Swapping side chains on a nanobody against a bacterial YCII-related protein

A histidine projects from a helix of the target, a bacterial YCII-related domain-containing protein, beside an exposed strand edge. A nanobody was modelled against this site. All structures and binding effects here are computed estimates that experiments would have to confirm.

Target sequence: MPFMVLAYDGKDAEAPVRRQGARPAHFARVAPEAESGRLLIGGPLTDADGRMIGSMMVLDLPDEAAVHAWLADDPYVRQEVWKDISILPFQVAPLKYRPLSTG

Starting nanobody: EVQLVESGGGLVQAGGSLRLSCAASGFTFSISRLTWYRQAPGKEREWVAAISKDGSIKYADSVKGRFTISRDNSKNTVYLQMNSLKPEDTAVYYCNVLLKTRPGKFRIYWGQGTQVTVSS

A model of the two together, with the target as the first chain:
């Protein structure tokens, strides 16, 4: 079942440095999750100046406990990037979505 | 104020045992998911073991059969019993809580860590 996750970074001055340092490991971890369909969509949240301040993702997992376990092993948790997390059950509207260009 | 304080680290010979404690305060311990992580010198921090509010337990493959996580809600403490220790278990061990602050909202807190050194 889908869960929408908003994961905001720490507000300390070092938070952007921690995100930058963990980002290669995070991409390496989430790439196979996107291929498997456990990660349906995701990307960074940015402020008005274009600075990354968090992440949004939609995870297709059995229950909230599986979401907690999935997050616990993410490099952004292990390296103290994410601090505040919202997890909400999510339902995909039955529409024909166009594929997003990722570049 | 939320606090997590690890203790019980030290120097031990390979094959030995240590028991780590993480004393918690400032939140409702009995309904929280507690997790142990570790970080060896020059390596990325890794997940080790977790215990959920319902007592469900998970371990990383590298520690299964050797480590046991438990909790005592009357003492607001989570434990990590580490047996058959190996030099590769040498790390700073961190306690972590994913604290539910309100429905659907969580905040992550870390302790300061306790050093475990396993000599050959």
């Amino acid at each position: 079942m889908p869960f929408m996750v908003l994961a905001y970074d720490g507000k300390d001055a070092e938070a952007p440095v921690r995100r930058q340092g963990a980002r290669p490991a995070h991409f390496a971890r989430v790439a196979p999750e996107a291929e498997s369909g456990r990660l349906l969509i995701g990307g960074p949240l940015t402020d008005a100046d274009g600075r990354m301040i968090g992440s949004m993702m939609v995870l297709d997992l059995p229950d909230e406990a599986a979401v907690h376990a999935w997050l616990a092993d993410d490099p952004y948790v292990r390296q103290e990037v994410w601090k505040d997390i919202s997890i909400l059950p999510f339902q995909v509207a039955p529409l024909k979505y166009r594929p997003l260009s990722t570049g | 104020e939320v606090q997590l304080v690890e203790s019980g680290g030290g120097l031990v010979q390979a094959g030995g045992s240590l028991r780590l404690s993480c004393a918690a305060s400032g939140f409702t311990f009995s309904i929280s998911r507690l997790t142990w992580y570790r970080q060896a010198p020059g390596k990325e921090r890794e997940w080790v073991a977790a215990i959920s509010k319902d007592g469900s337990i998970k371990y990383a493959d590298s520690v299964k059969g050797r480590f046991t996580i438990s909790r005592d809600n009357s003492k607001n403490t989570v434990y990590l019993q580490m047996n058959s220790l190996k030099p590769e278990d040498t790390a700073v061990y961190y306690c972590n809580v994913l604290l539910k602050t309100r429905p659907g909202k969580f905040r992550i807190y870390w302790g300061q860590g306790t050093q475990v050194t396993v000599s050959s």

Numbering is sequential along each chain, not by an antibody scheme. The binder's CDR3 paired its backbone with the target strand at K83, I85 and I87, while its framework met target A72, V77, R78 and E80. Every swap was made in the binder, on the running best.

In trial 1, the binder carrying R33N and G104H was predicted to outperform the starting design. In CDR1, arginine had rested on target H68, which asparagine only grazed. In CDR3, histidine kept the glycine's backbone pairing with target I87, added a hydrogen bond to that backbone and packed against target L88. These additions may explain the gain, though neither swap was tested alone. Both were carried forward.

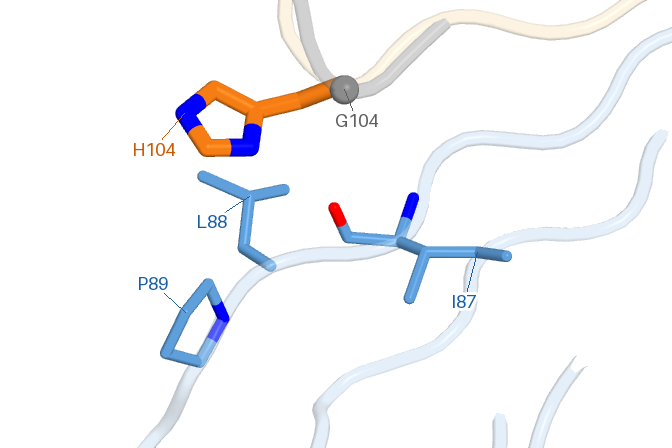
G104H beside target I87, L88 and P89, with the old residue gray, the new side chain orange and target residues blue. In every panel, a dashed line is a polar contact in that particular model; the description keeps to bonds found in a majority of the models.

In trial 2, H104T and F106L, both in CDR3, probably impaired binding severely. Threonine lost the histidine's extra hydrogen bond to target I87. Leucine still touched target H68 and I87, but lacks phenylalanine's broad, flat face. Binder L98 also left target H68 and binder W110 left target V77, suggesting looser packing despite a new salt bridge from binder K100 to target E64.

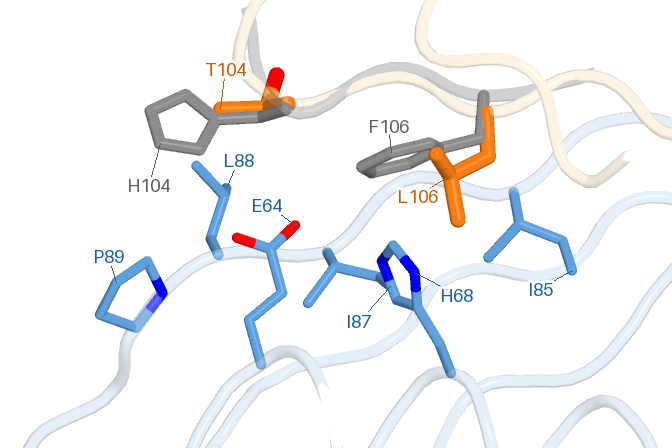
H104T and F106L with target E64, H68, I85, I87 and L88.

In trial 3, the CDR3 swaps K100R and T101L were likely beneficial for binding. Lysine had made no lasting contact, whereas arginine formed a salt bridge with target E64, plausibly helped by its reach and forked tip. Position 101 stayed off the target, and binder I108 gained a hydrogen bond with target K83. This became the running best.

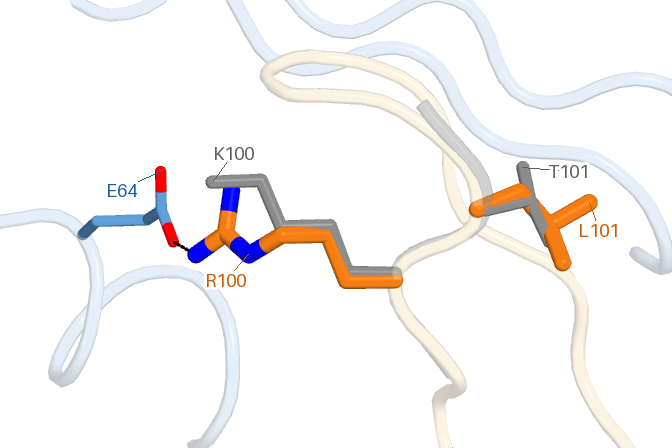
K100R and T101L with target E64.

In trial 4, what H104V and F106W did to predicted binding was reduce it. Valine still met target L88 but could not supply the histidine's side-chain hydrogen bond to target I87. Tryptophan kept the phenylalanine's contacts and added packing on target I85. The lost bond or the bulkier ring could have been responsible.

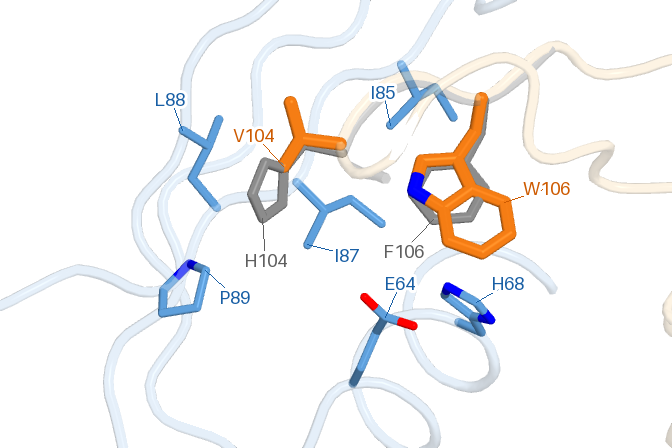
H104V and F106W with target H68, I85, I87 and L88.

In trial 5, the variant with K58R and P103E was set against the running best, and its computed binding was about the same. In CDR2, arginine reached target A69, which lysine had not, while position 103 in CDR3 stayed clear of the target. Touching a small alanine apparently offered little, and neither swap was kept.

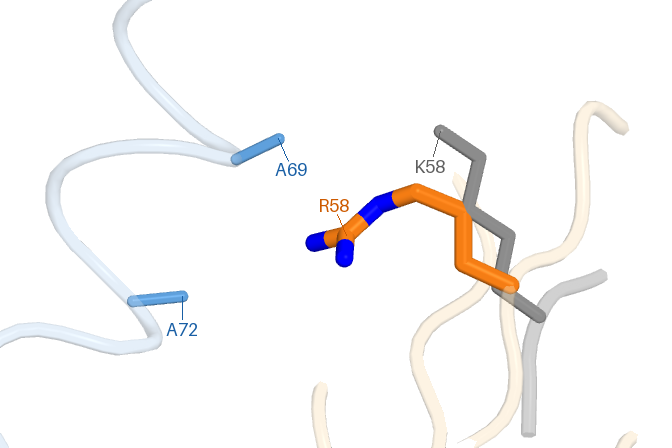
K58R with target A69 and A72.

In trial 6, the binder carrying F106Y and I108L was predicted to match the running best, which stayed in place. Tyrosine preserved the ring's contacts, added packing on target I85 and hydrogen-bonded to target E64. Further along CDR3, leucine kept target V77 and W82 but lost the isoleucine's contact with target I85. Either both swaps were mild or their effects cancelled.

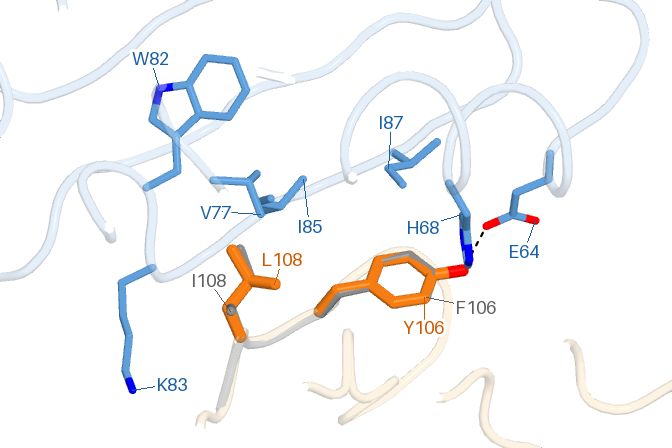
F106Y and I108L with target E64, H68, V77, W82 and I85.

In trial 7, L98I and F106L probably weakened binding greatly. Near the start of CDR3, L98 had packed on target H68; isoleucine, which branches closer to the backbone, merely brushed target A72 and V77. Leucine at 106 kept the ring's partners, yet hydrogen bonds to target R78, K83 and S86 disappeared elsewhere, suggesting a poorer overall fit.

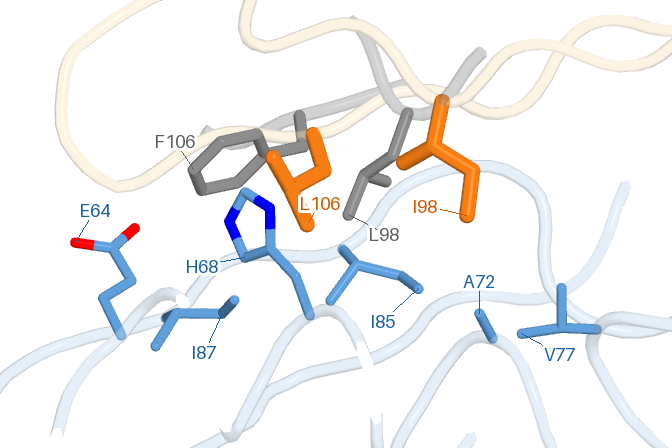
L98I and F106L with target H68, A72, V77, I85 and I87.

In trial 8, L98I and I108Q were likely very detrimental to binding. Position 98 again left target H68, this time for V77 and I85. Glutamine hydrogen-bonded to the backbone of target W82 but gave up the isoleucine's packing on target W82 and I85, and binder W110 lost target V77. A polar amide may be a poor trade in this greasy patch.

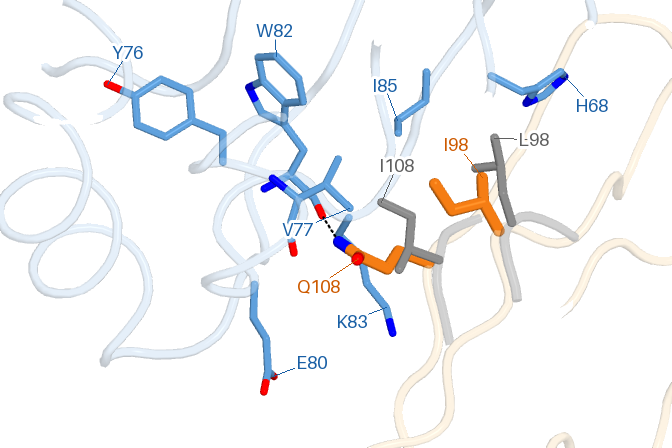
L98I and I108Q with target H68, V77, W82 and I85.

In trial 9, the modelled effect of F106L and I108L was to reduce binding. Position 106 lost target H68, position 108 lost target W82 and I85, and binder K105 lost its hydrogen bond to target S86. This design differed from that of trial 6 only in having leucine rather than tyrosine at 106, which argues for an aromatic ring there.

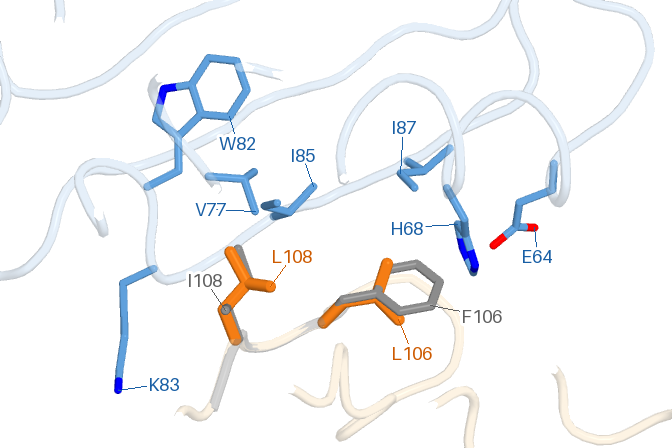
F106L and I108L with target H68, V77, W82, I85 and I87.

In trial 10, the variant with L98I and Y109R proved inferior to the running best in predicted binding. Isoleucine retained target H68 this time. At the end of CDR3, tyrosine had skimmed target K83, while arginine found no stable partner, and binder R107 and I108 also loosened their hold on that lysine. Added positive charge may be unwelcome nearby, although L98I accompanied a loss whenever it appeared.

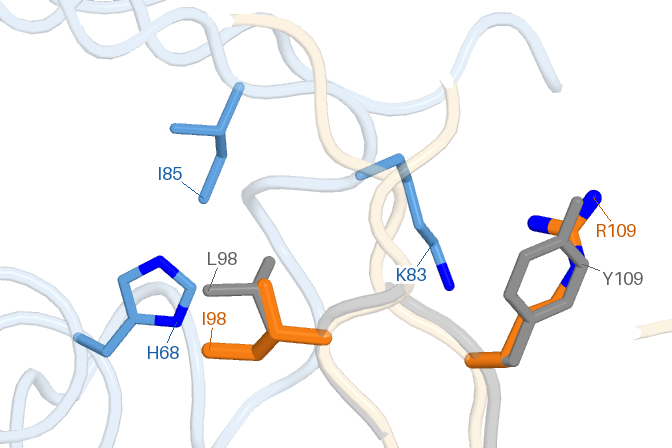
L98I and Y109R with target H68, K83 and I85.

In trial 11, the binder carrying the CDR1 swaps N33L and L34T was predicted to outdo the running best. Leucine settled against target H68, which asparagine had scarcely reached, while position 34 made no lasting contact before or after. Better cover for the histidine ring is a plausible explanation. Both swaps were carried forward.

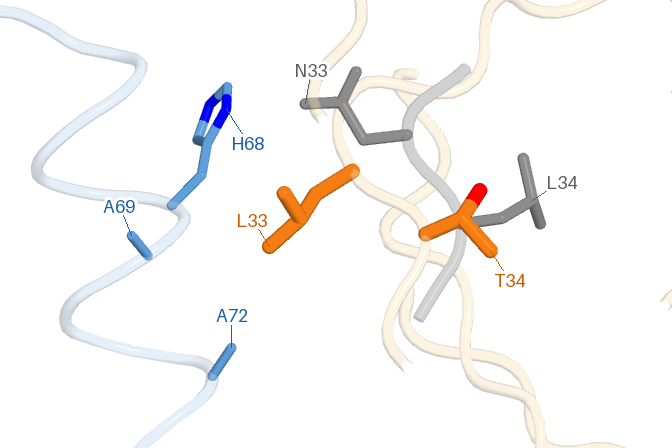
N33L and L34T with target H68, A69 and A72.

In trial 12, the CDR3 swaps N96Y and R107T probably impaired binding. Tyrosine packed on target V77, which asparagine had only brushed. Arginine had lain along target K83 and formed a salt bridge with target D84; threonine offered neutral hydrogen bonds to both instead. Losing the charge pair may have outweighed the new packing.

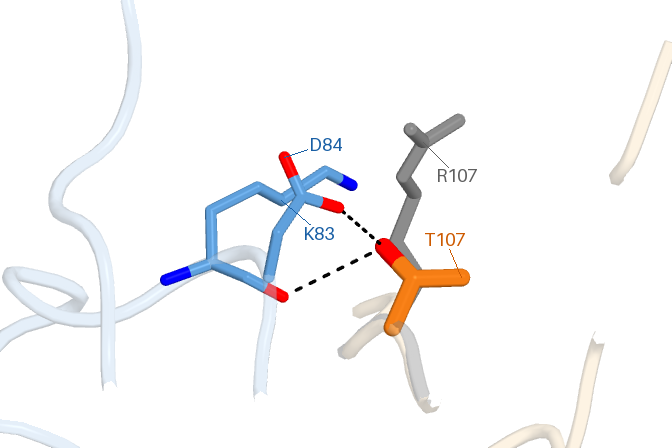
R107T with target K83 and D84.

In trial 13, L33Q and I108Y were likely neutral for binding, and were not kept. Glutamine packed on target H68 as leucine had, hinting that fit matters more than greasiness there. Tyrosine retained the isoleucine's contacts with target V77 and I85 and added packing on target K83, so position 108 seemed to have room for a ring.

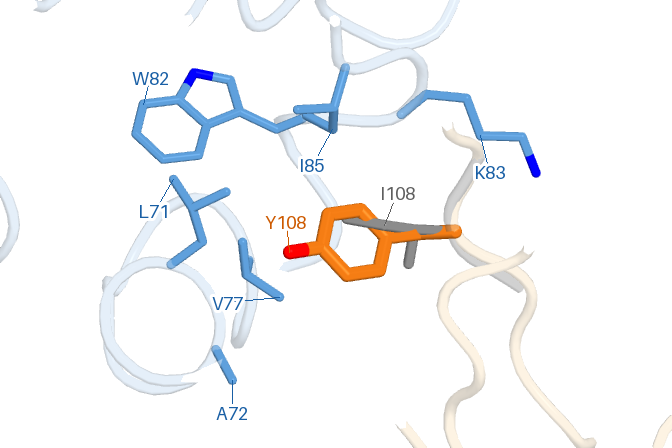
I108Y with target V77, W82, K83 and I85.

In trial 14, what F106Y and R107D did to computed binding was lower it. Tyrosine added hydrogen bonds to target E64 and H68, but binder R100 lost its salt bridge to that glutamate. Aspartate replaced the arginine's attraction to target D84 with a nearby like charge. As tyrosine had been tolerated in trial 6, the charge reversal was the likelier cause.

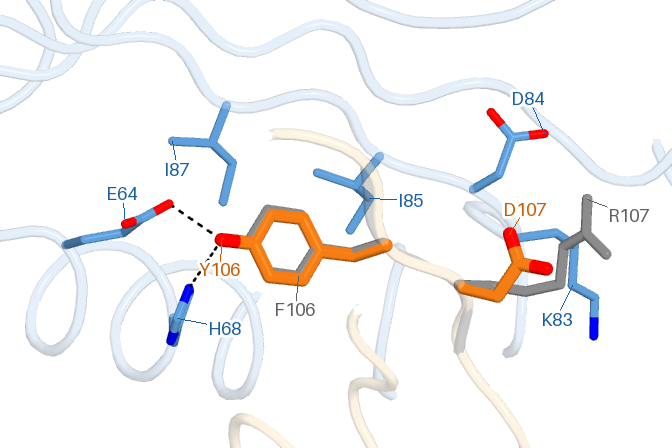
F106Y and R107D with target E64, H68, K83 and D84.

In trial 15, the variant with K105Y and R107Y, both in CDR3, was compared with the running best, and its predicted binding was inferior. Position 105 traded its hydrogen bond to target S86 for a hydrogen bond and packing with target D84. Y107 lay against target K83 and D84 but could form no salt bridge, again suggesting that this aspartate prefers a positive partner.

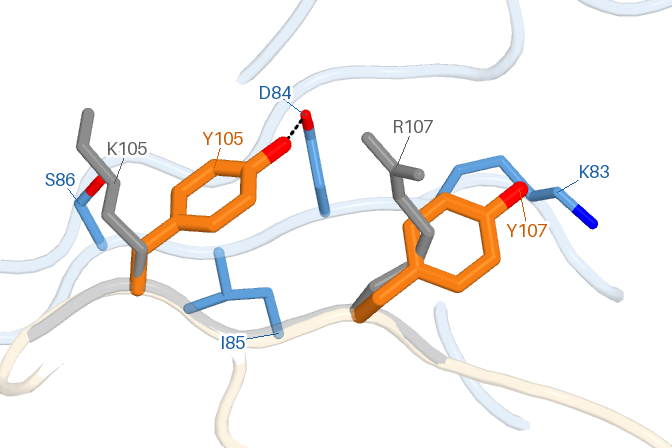
K105Y and R107Y with target K83, D84 and S86.

In trial 16, the binder carrying F106L and I108V was predicted to underperform the running best. Leucine kept target H68 but lost the ring's packing on target I85 and I87. The shorter valine leaned on target K83 and no longer reached target V77 or I85. Backbone pairing survived, so the smaller side chains probably left the hydrophobic surface underfilled.

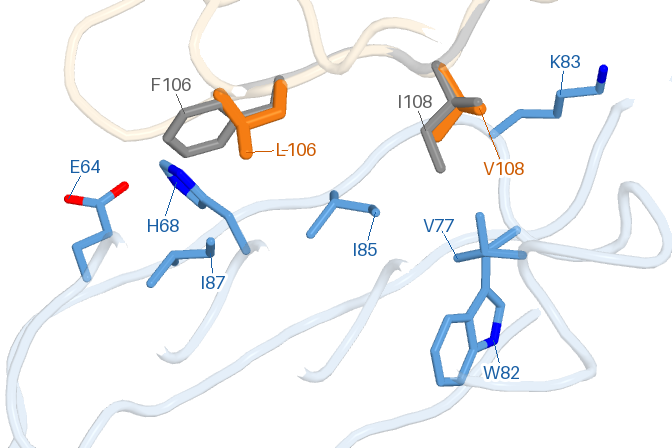
F106L and I108V with target H68, V77, K83, I85 and I87.

In trial 17, I57T in CDR2 and R102S in CDR3 probably made little difference to binding. Neither position held a steady contact before or after, and a new contact between binder S32 and target H68 brought no evident benefit. The running best stayed.

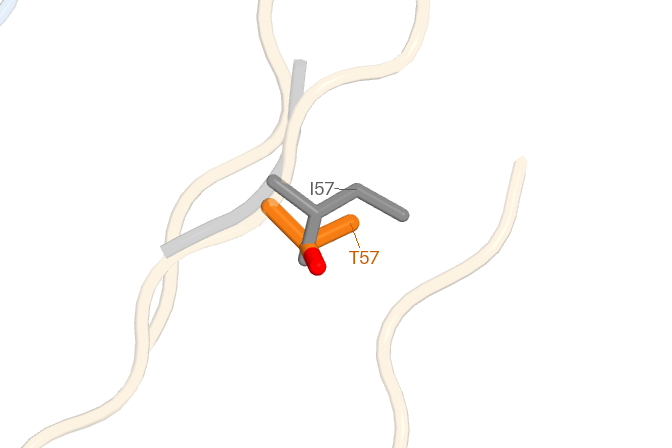
I57T, with no target residue near enough to be drawn.

The overall best was the design from trial 11, with a confidently modelled interface and far better predicted binding than the start. Its net changes were R33L, L34T, K100R, T101L and G104H.

Final nanobody: EVQLVESGGGLVQAGGSLRLSCAASGFTFSISLTTWYRQAPGKEREWVAAISKDGSIKYADSVKGRFTISRDNSKNTVYLQMNSLKPEDTAVYYCNVLLRLRPHKFRIYWGQGTQVTVSS

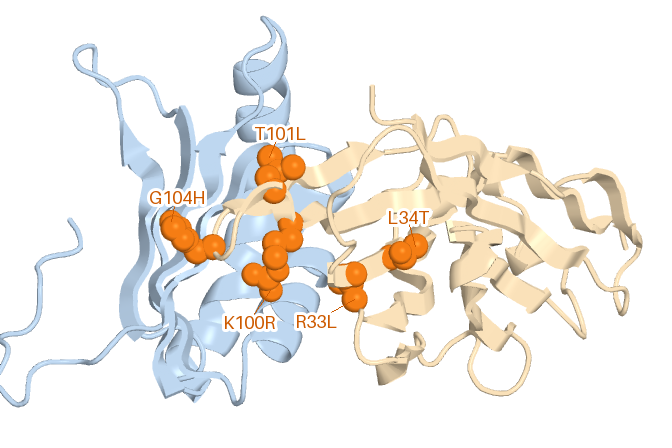
The whole final complex, with the target pale blue, the binder pale orange and side chains that differ from the start as orange spheres.

The predictions favor a CDR3 whose backbone pairs with the target strand at positions 104, 106 and 108, and whose side chains fill the surface between strand and helices. Position 106 wants an aromatic ring, phenylalanine or perhaps tyrosine, against target H68, I85 and I87. Position 108 suits isoleucine, or possibly leucine or tyrosine, against target V77. Leucine at 98 and leucine or glutamine at 33 cover target H68, while histidine at 104 serves target I87 and L88. Arginines at 100 and 107 answer target E64 and D84. Framework residues Y37, R45, W47 and W110 support the interface but were never varied.

The predictions disfavor leucine at 106, isoleucine at 98, valine or glutamine at 108, threonine or valine at 104, and giving up the positive charge at 107. Because swaps came in pairs, these preferences remain inferences, best supported where the same pattern recurred with different partners.